# Interface replacements in an antibody Fv against an XRE-family helix-turn-helix domain

The starting design was a 228-residue antibody Fv, modelled against the XRE-family helix-turn-helix domain of a DNA-binding transcriptional regulator from Bacteroidota.

Target: MDKKELQIAISKRIIQLREEKNISQSELGALCNMDKSNMSRIESGKTSPSIFTLYTIATKLEVDFSELFRFLEKSSENSTQ

Starting design: VH: EVQLQQSGAELVRAGSSVKMSCKASGYTFTSEPANWVKQRPGQGLEWIGYINPKYEYIKYNEKFKGKTTLTVDKSSSTAYMQLRSLTSEDSAVYFCARKDDDEPRVGFAYWGQGTTLTVSS VL: DISMTQGTSSLSARLGDRVTISCRASQDIGKRLNWYQQKPDGTVSLLIYYSPKLQSGVPSRFSGSGSGTDYSLTISTLEQEDIATYFCQQGRRLPFTFGGGTKLEIK

Predicted complex (target, then binder):
């Protein structure tokens, strides 16, 4: 997975988690004290958010930080069920 | 104007499957999840799940996970719901719905007209 | 799951009456509470979202109140067109859940 693919995967995961929490892009931005353009840029998958930015997003979504990276676990997941 | 046009009423036999549609217009189809809601005669509303049309992420209410399949066709701006192994409990009106444009976007502001499904034994 | 309870399944009132419909959530939903109207023809429309916010195009005689677990929808002056079934719905977490509905009829 290259840098561009990783950025896109993280952005997609943020969108997925936000939608599961019934939170709009604008609402998540406000929760994180970010302006609309900053959150939109993060969700576009074209930038590399800082570790602290991602921690803040996970915290405001009330999910474990590791949930942002769950797509990395697919190759090691046990699917015996 | 945002519109959700649903397919017509269905009369089907128990044990079969049915696929109903929800055609969206008046907005960018891929920008908002399509939600599905069930209403049995004389009863309340049950949320079935949603599909994100852009990335095709699906979230089901666990009650419906083995019963339903949600899909989209981006080229026709249409969401589909398939119900399998039909029983009389599946006889209901099924709605598609989309969230409000007004922040914080927590309610379903746009509803289709509903598709009535009758399952005969 | 968060269960939603509407106190009455059916309510009779006269034109011009003030009508209040109650809704209780099994846990705090932080005002992520919506109200829907279903007309007799089956048409569903949003009245109140993120209680008490009024949906665009909805008459001002409709209002929402409440917080935490207890919410209400009020129609200040009942009109003929308000004859419908009213549902509350929590938008706090999945699965989204609805109250059982309150059918409003004319006395």
């Amino acid at each position: 997975m290259d840098k561009k693919e990783l950025q896109i995967a993280i952005s997609k995961r943020i969108i997925q988690l936000r939608e599961e929490k019934n939170i709009s892009q604008s609402e998540l931005g406000a929760l994180c004290n970010m302006d609309k353009s900053n959150m939109s840029r993060i969700e576009s998958g074209k930038t590399s958010p800082s570790i602290f930015t991602l921690y803040t997003i996970a915290t405001k979504l009330e999910v474990d930080f590791s949930e942002l990276f769950r797509f990395l676990e697919k190759s090691s997941e046990n699917s015996t069920q | 104007e945002v519109q959700l046009q649903q397919s017509g009423a269905e009369l089907v036999r128990a044990g079969s499957s049915v696929k109903m549609s929800c055609k969206a217009s008046g907005y960018t189809f891929t920008s908002e999840p399509a939600n599905w809601v069930k209403q049995r005669p004389g009863q309340g509303l049950e949320w079935i799940g949603y599909i994100n049309p852009k990335y095709e992420y699906i979230k089901y209410n666990e009650k419906f996970k083995g019963k339903t399949t949600l899909t989209v066709d981006k080229s026709s701006s249409t969401a589909y719901m398939q119900l399998r192994s039909l029983t009389s409990e599946d006889s209901a009106v099924y709605f598609c719905a989309r969230k409000d444009d007004d922040e914080p976007r927590v309610g379903f502001a746009y509803w289709g007209q509903g598709t009535t499904l009758t399952v005969s034994s | 799951d968060i269960s939603m309870t509407q106190g009455t399944s059916s309510l009779s009132a006269r034109l011009g009456d003030r009508v209040t419909i109650s809704c209780r959530a099994s846990q705090d939903i932080g005002k992520r509470l919506n109200w829907y109207q279903q007309k007799p023809d089956g048409t569903v429309s949003l009245l109140i979202y993120y209680s008490p916010k009024l949906q665009s195009g909805v008459p001002s005689r409709f209002s929402g109140s409440g917080s935490g677990t207890d919410y209400s929808l009020t129609i200040s002056t009942l009109e003929q067109e308000d004859i419908a079934t009213y549902f509350c719905q929590q938008g706090r977490r999945l699965p989204f859940t609805f109250g059982g509905g309150t059918k409003l009829e004319i006395k």

The Fv sat across two target helices and their connecting loop, a surface rich in glutamate. Numbering is sequential along each chain, and residues without a VH or VL prefix belong to the target.

On one helix, VH Tyr55 and VH Tyr57 lay against Lys12, the latter also meeting Gln16. VH Asn52 hydrogen-bonded to Glu19, while VH Tyr50 rested on Glu19 and bonded to the Glu20 backbone. VL Leu94 lay against Glu20.

In the loop, Asn22 formed hydrogen bonds with VH Lys99, VL Arg32 and the VL Gly91 backbone, and leaned on VL Phe96. VH Glu103 and VH Arg105 met Ser24. Salt bridges joined VL Arg32 to Glu27 and VL Arg92 to Glu62.

None of these binders was made or tested, so all structures and outcomes are predictions. Each trial modified the best design so far, termed the reference.

## Trial 1: VH Y50L + VH P104K + VL R92N

These replacements likely made the Fv a looser binder than the reference. Leucine lacks the hydroxyl through which VH Tyr50 had bonded to the Glu20 backbone, and asparagine cannot reproduce the salt bridge from VL Arg92 to Glu62. Either loss may have mattered, but the variant could not be placed reliably.

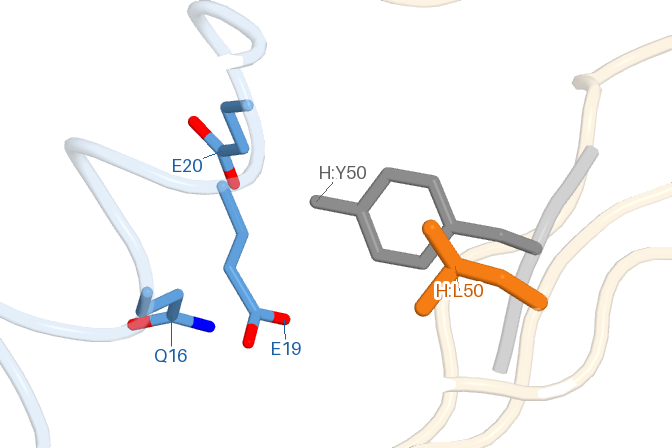
VH Y50L near target Gln16, Glu19 and Glu20, with the old side chain gray, the new one orange and target residues blue. The close-ups each come from a single predicted structure, whose polar contacts are dashed; the text follows the consensus of the predictions, so the two can differ.

## Trial 2: VH P33E + VH Y50W + VH K99Y + VL R32H

Judged against the reference, this variant's predicted hold was far looser. Its geometry was uncertain. VH Lys99 and VL Arg32 had both bonded to Asn22, so replacing them probably weakened the grip on the loop, while VH Glu33 risked repulsion from Glu19.

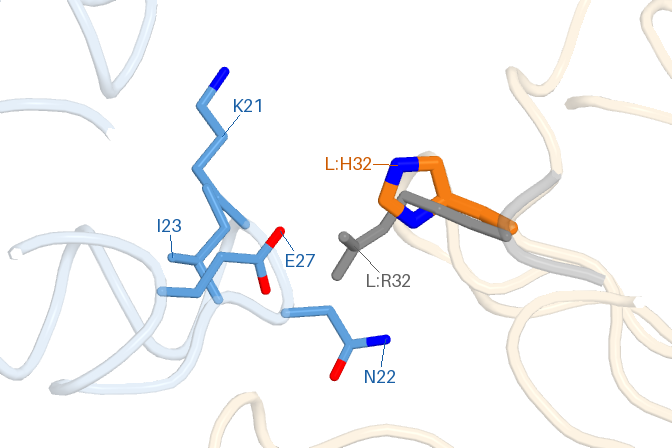
VL R32H, overlaid on the reference pose, with target Lys21, Asn22, Ile23 and Glu27.

## Trial 3: VH Y50L + VL G91L + VL L94Y

The combination sharply reduced predicted affinity, and no dependable complex emerged. Besides removing the VH Tyr50 hydroxyl, it added bulk where VL Gly91 had approached Asn22 and VL Leu94 had met Glu20, which may have crowded the site.

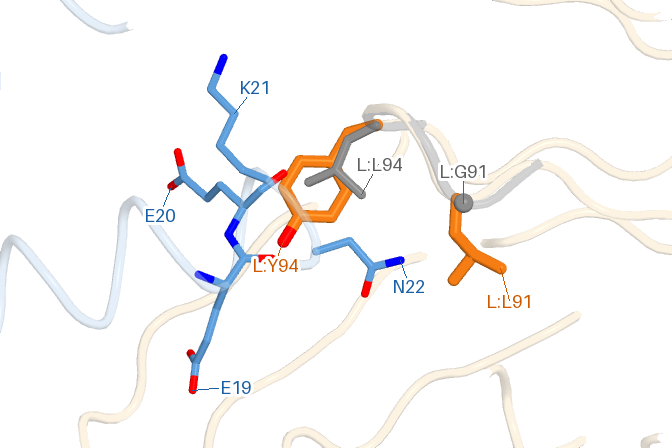
VL L94Y + VL G91L, overlaid on the reference pose, with target Glu19 to Asn22.

## Trial 4: VH Y55W + VH P104T + VH V106W + VL R32K

This variant was expected to lose affinity, and its contacts remained unresolved. Lysine kept the charge of VL Arg32 but lacked the branched head that could engage Glu27 and the Asn22 backbone together. The tryptophans may also have fitted poorly beside Lys12 and Asn22.

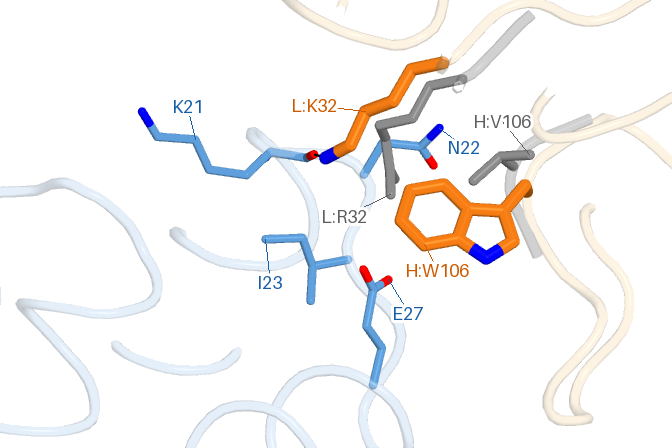
VL R32K + VH V106W with target Lys21, Asn22, Ile23 and Glu27.

## Trial 5: VH Y57F + VL P52S + VL G91A

The computed result was improved binding, and this variant became the reference. VH Phe57 retained the contacts with Lys12 and Gln16 and added Ile15, plausibly because a less polar ring suited that partly aliphatic patch. VL Ala91 kept the backbone bond to Asn22, and VH Asn52 gained packing against Glu19. VL position 52 had no steady contact before or after. The individual contributions could not be separated.

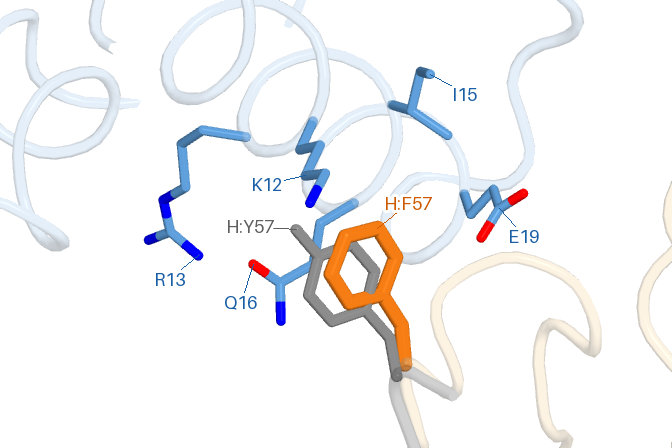
VH Y57F with target Lys12, Arg13, Ile15, Gln16 and Glu19.

## Trial 6: VH P33S + VH F57V + VL L94K

Carrying these replacements, the binder was severely impaired in modelled binding. Its position was unclear, but valine was probably too short to cover Lys12, Ile15 and Gln16 as VH Phe57 had. Exchanging VL Leu94 for a positive residue beside Glu20 did not rescue the combination.

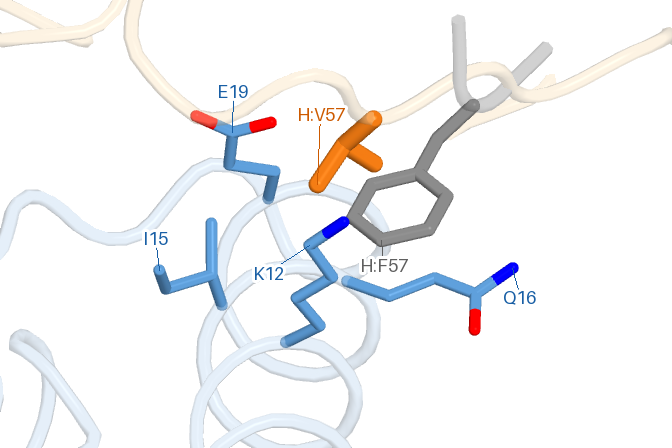
VH F57V with target Lys12, Ile15, Gln16 and Glu19.

## Trial 7: VH N52G + VH F57Y + VL R32S

This set likely made the Fv a much looser binder, with no well-defined placement. It deleted the VH Asn52 side chain that held Glu19 and removed the VL Arg32 charge opposite Glu27. Those losses seemed likelier causes than the return to VH Tyr57, which the starting interface had accommodated.

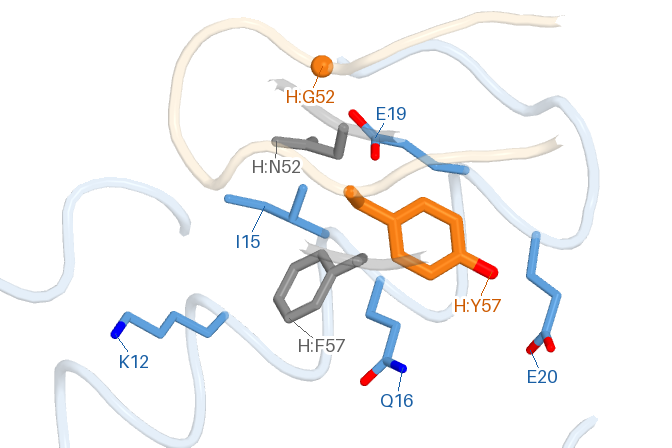
VH F57Y + VH N52G with target Lys12, Ile15, Gln16, Glu19 and Glu20.

## Trial 8: VH N52K + VH F57Y + VL F96I

Against the reference, the computed hold was much looser. Although lysine complements Glu19 in charge, it may have been too long for the space where VH Asn52 had bonded and packed. The VL Phe96 ring beside Asn22 was also removed. The model was too uncertain to distinguish these effects.

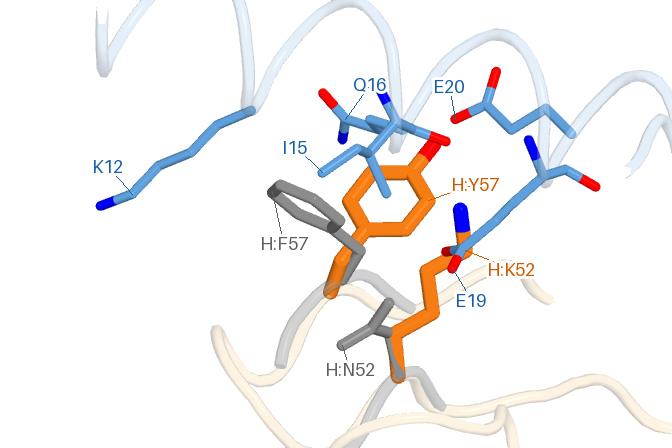
VH F57Y + VH N52K, overlaid on the reference pose, with target Lys12, Gln16 and Glu19.

## Trial 9: VH Y50R + VH Y55S + VL L94R

These replacements greatly reduced expected affinity and left the pose undetermined. Arginines took the place of side chains fitted against Glu19 and Glu20, and serine replaced the VH Tyr55 ring on Lys12 and Ile15. Favorable charge apparently could not make up for lost packing.

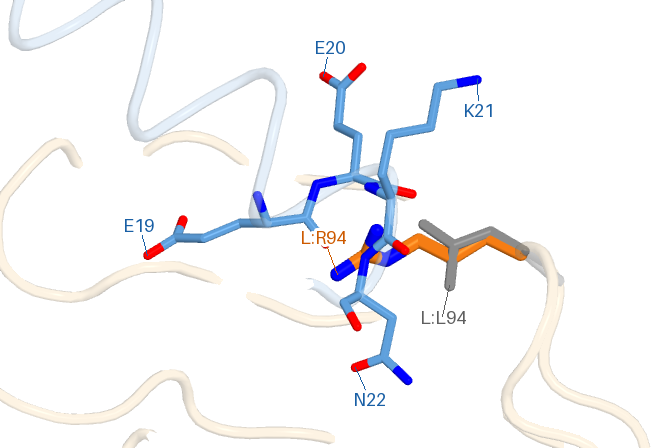
VL L94R, overlaid on the reference pose, with target Glu19 to Asn22.

## Trial 10: VH Y55F + VH F57E + VL R32V + VL F96Y

The variant was predicted to lose much of its affinity. No new contacts could be assigned with confidence. Glutamate was probably a poor substitute for VH Phe57 beside the nonpolar Ile15, and valine could supply none of the polar bonds from VL Arg32 to Asn22 and Glu27.

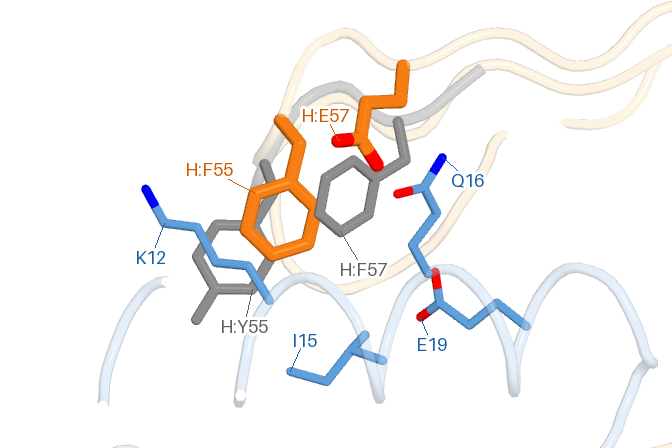
VH F57E + VH Y55F with target Lys12, Ile15, Gln16 and Glu19.

## Trial 11: VH P33R + VH K59Y + VL L94Y

The outcome was far poorer predicted binding. VH Arg33 packed against Glu19, which proline had only grazed, but VH Tyr59 largely lost the lysine's contact with Glu20, and packing at VL position 94 shifted from Glu20 to Asn22.

Elsewhere, VH Tyr50 lost its hold on Glu19 and Glu20, and VH Lys99 lost its bond to Asn22. These losses apparently outweighed new contacts from VH Pro104 to Glu27 and from the VL Arg92 backbone to Asn22.

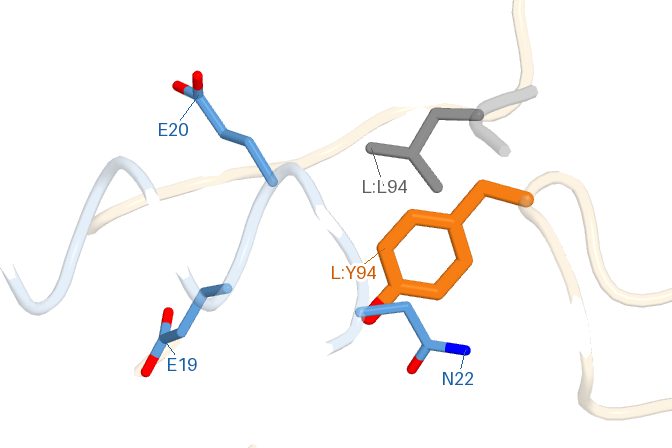
VL L94Y with target Glu19, Glu20 and Asn22.

## Trial 12: VH E32H + VH E103G + VH R105S + VL F96L

With these replacements, the binder was improved in modelled binding and became the reference. VH Glu103 had bonded to Ser24 but held a negative charge close to Glu27. Glycine gave up the bond and removed that likely repulsion, possibly a favorable trade.

VH Ser105 only brushed Ser24, much as arginine had in the reference, and VH position 32 still made no steady contact. VL Leu96 preserved the packing against Asn22, while VH Pro33 settled onto Glu19. No single replacement could be credited.

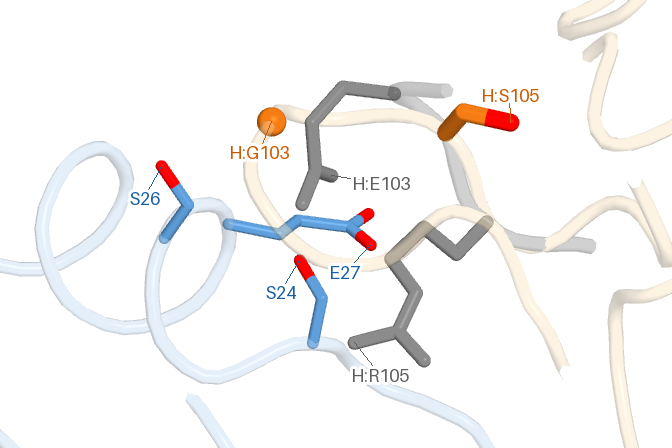
VH E103G + VH R105S with target Ser24, Ser26 and Glu27.

## Trial 13: VH F57M + VH K99V + VH S105A

This combination likely made binding far looser. VH Met57 still covered Lys12 and Gln16 and reached Ile15, and VH Ala105 stayed marginal, but VH Val99 lost the lysine's bond to Asn22. The VH Tyr50 bond to Glu20 and the VL Arg92 bridge to Glu62 also disappeared. New packing by VH Lys54 (Ile15, Ser44) and VH Tyr55 (Ile8) seemingly did not compensate.

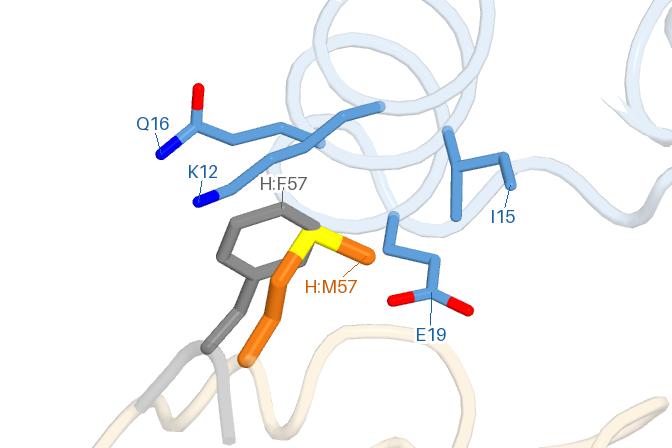
VH F57M with target Lys12, Ile15, Gln16 and Glu19.

## Trial 14: VH Y50I + VL R32E + VL L96I

Relative to the reference, the expected hold was far looser, and the arrangement was unresolved. Reversing the charge of VL Arg32 probably turned its attraction to Glu27 into repulsion, while isoleucine could not maintain the VH Tyr50 bond to Glu20.

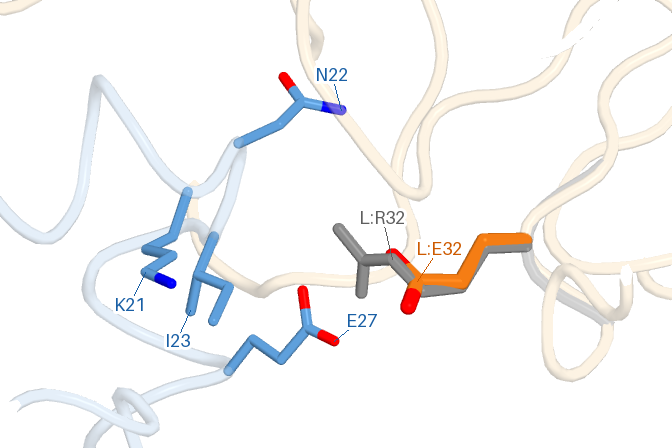
VL R32E, overlaid on the reference pose, with target Lys21, Asn22, Ile23 and Glu27.

## Trial 15: VH A34F + VH V106P + VL R93E

These replacements enhanced predicted affinity and were carried into the reference. VH Val106 had only skimmed Asn22, Ser24 and Glu27, whereas proline packed against Ser24. The neighboring VH Ser105 gained a backbone bond to Glu27, although VH Pro33 lost its packing on Glu19. Proline may have stiffened CDR-H3 in a suitable shape. The other replaced positions had no steady target contact, but indirect contributions remained possible.

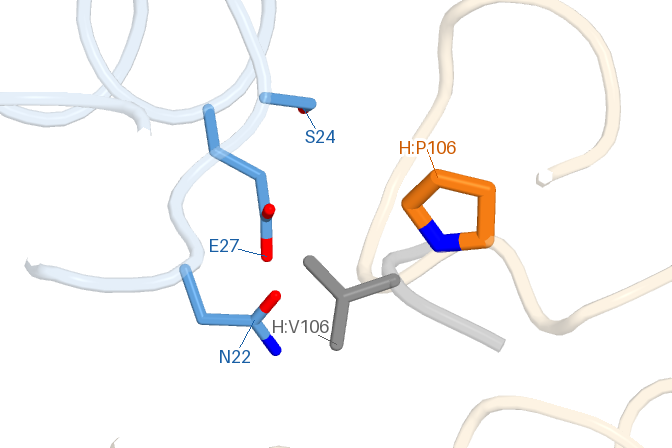
VH V106P with target Asn22, Ser24 and Glu27.

## Trial 16: VH Y55F + VH S105G + VL R32Y + VL R92E

This variant was computed to suffer a large loss of affinity. VL Tyr32 replaced the salt bridge to Glu27 with a hydrogen bond, and VL Glu92 put an acid where arginine had lightly touched Lys21 and Glu62.

Other contacts held or grew: VH Phe55 added Ile15, VH Gly105 kept its backbone bond to Glu27, VH Pro33 regained Glu19, and the VH Asp101 backbone bonded to Ser26. Poorer charge complementarity was therefore the likeliest explanation.

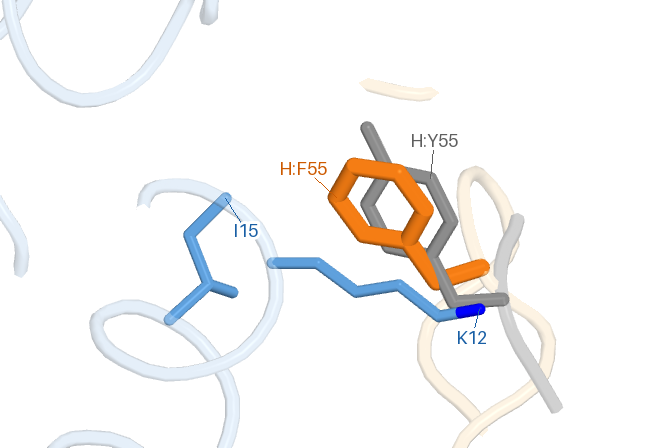
VH Y55F with target Lys12 and Ile15.

## Trial 17: VH Y50F + VH Y55L + VH F57M + VL L94R

The prediction was much poorer binding, without a trustworthy geometry. Phenylalanine preserved the VH Tyr50 ring but not the hydroxyl that bonded to Glu20. Removing both rings over Lys12, and VL Leu94 from between Glu20 and Asn22, may have compounded that loss.

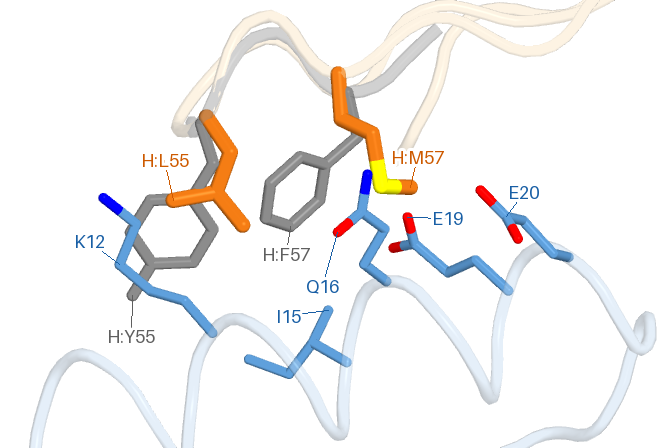
VH F57M + VH Y55L, overlaid on the reference pose, with target Lys12, Ile15 and Gln16.

## Trial 18: VH F57G + VH P104G + VL A91V + VL L94V

Carrying this set, the binder was strongly impaired in predicted binding and could not be positioned with confidence. Glycine removed the VH Phe57 ring from Lys12 and Gln16, and losing VH Pro104 may have loosened CDR-H3. Near Asn22, valine was possibly too bulky at VL position 91 and too short at VL position 94.

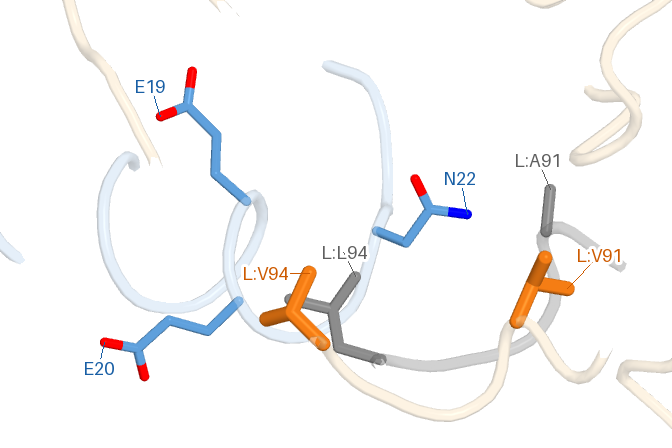
VL L94V + VL A91V with target Glu19, Glu20 and Asn22.

## The final design

The best design came from trial 15 and included the replacements of trials 5 and 12. Its predicted binding was far better than that of the starting design, and its interface was modelled with confidence.

Final design: VH: EVQLQQSGAELVRAGSSVKMSCKASGYTFTSHPFNWVKQRPGQGLEWIGYINPKYEFIKYNEKFKGKTTLTVDKSSSTAYMQLRSLTSEDSAVYFCARKDDDGPSPGFAYWGQGTTLTVSS VL: DISMTQGTSSLSARLGDRVTISCRASQDIGKRLNWYQQKPDGTVSLLIYYSSKLQSGVPSRFSGSGSGTDYSLTISTLEQEDIATYFCQQARELPLTFGGGTKLEIK

In its CDR-H3, the unchanged VH Asp102 hydrogen-bonded to Ser24 and Ser26. The backbones of VH Gly103 and VH Ser105 bonded to Ser24 and Glu27, respectively, and VH Pro106 lay against Ser24.

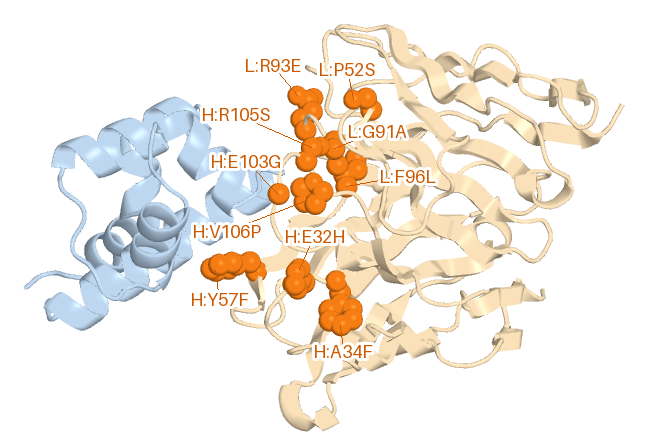
The final complex, with the target pale blue, the binder pale orange and side chains that differ from the start as orange spheres.

## What the predictions favored

Because replacements always came in groups, the preferences at each position are inferences. Along the first contacted helix, the predictions favored aromatic rings at VH positions 55 and 57 over Lys12 and Gln16, a compact VH Asn52 at Glu19, and VH Tyr50 with its hydroxyl on the Glu20 backbone.

Around Asn22, they favored a long hydrogen-bond donor in VH Lys99, a small residue at VL position 91 and leucine at VL position 94. Glu27 was best paired with VL Arg32, alongside a CDR-H3 that met Ser24 to Glu27 through its backbone and short side chains.

The predictions disfavored an acid facing Glu27, bulk at VL position 91, and trading fitted side chains near Glu19 and Glu20 for lysine or arginine. Every variant that replaced VH Tyr50, VH Asn52, VH Tyr55, VH Lys99, VL Arg32 or VL Leu94 lost predicted affinity, and added packing elsewhere did not offset the loss of the central hydrogen bonds or the Glu27 salt bridge.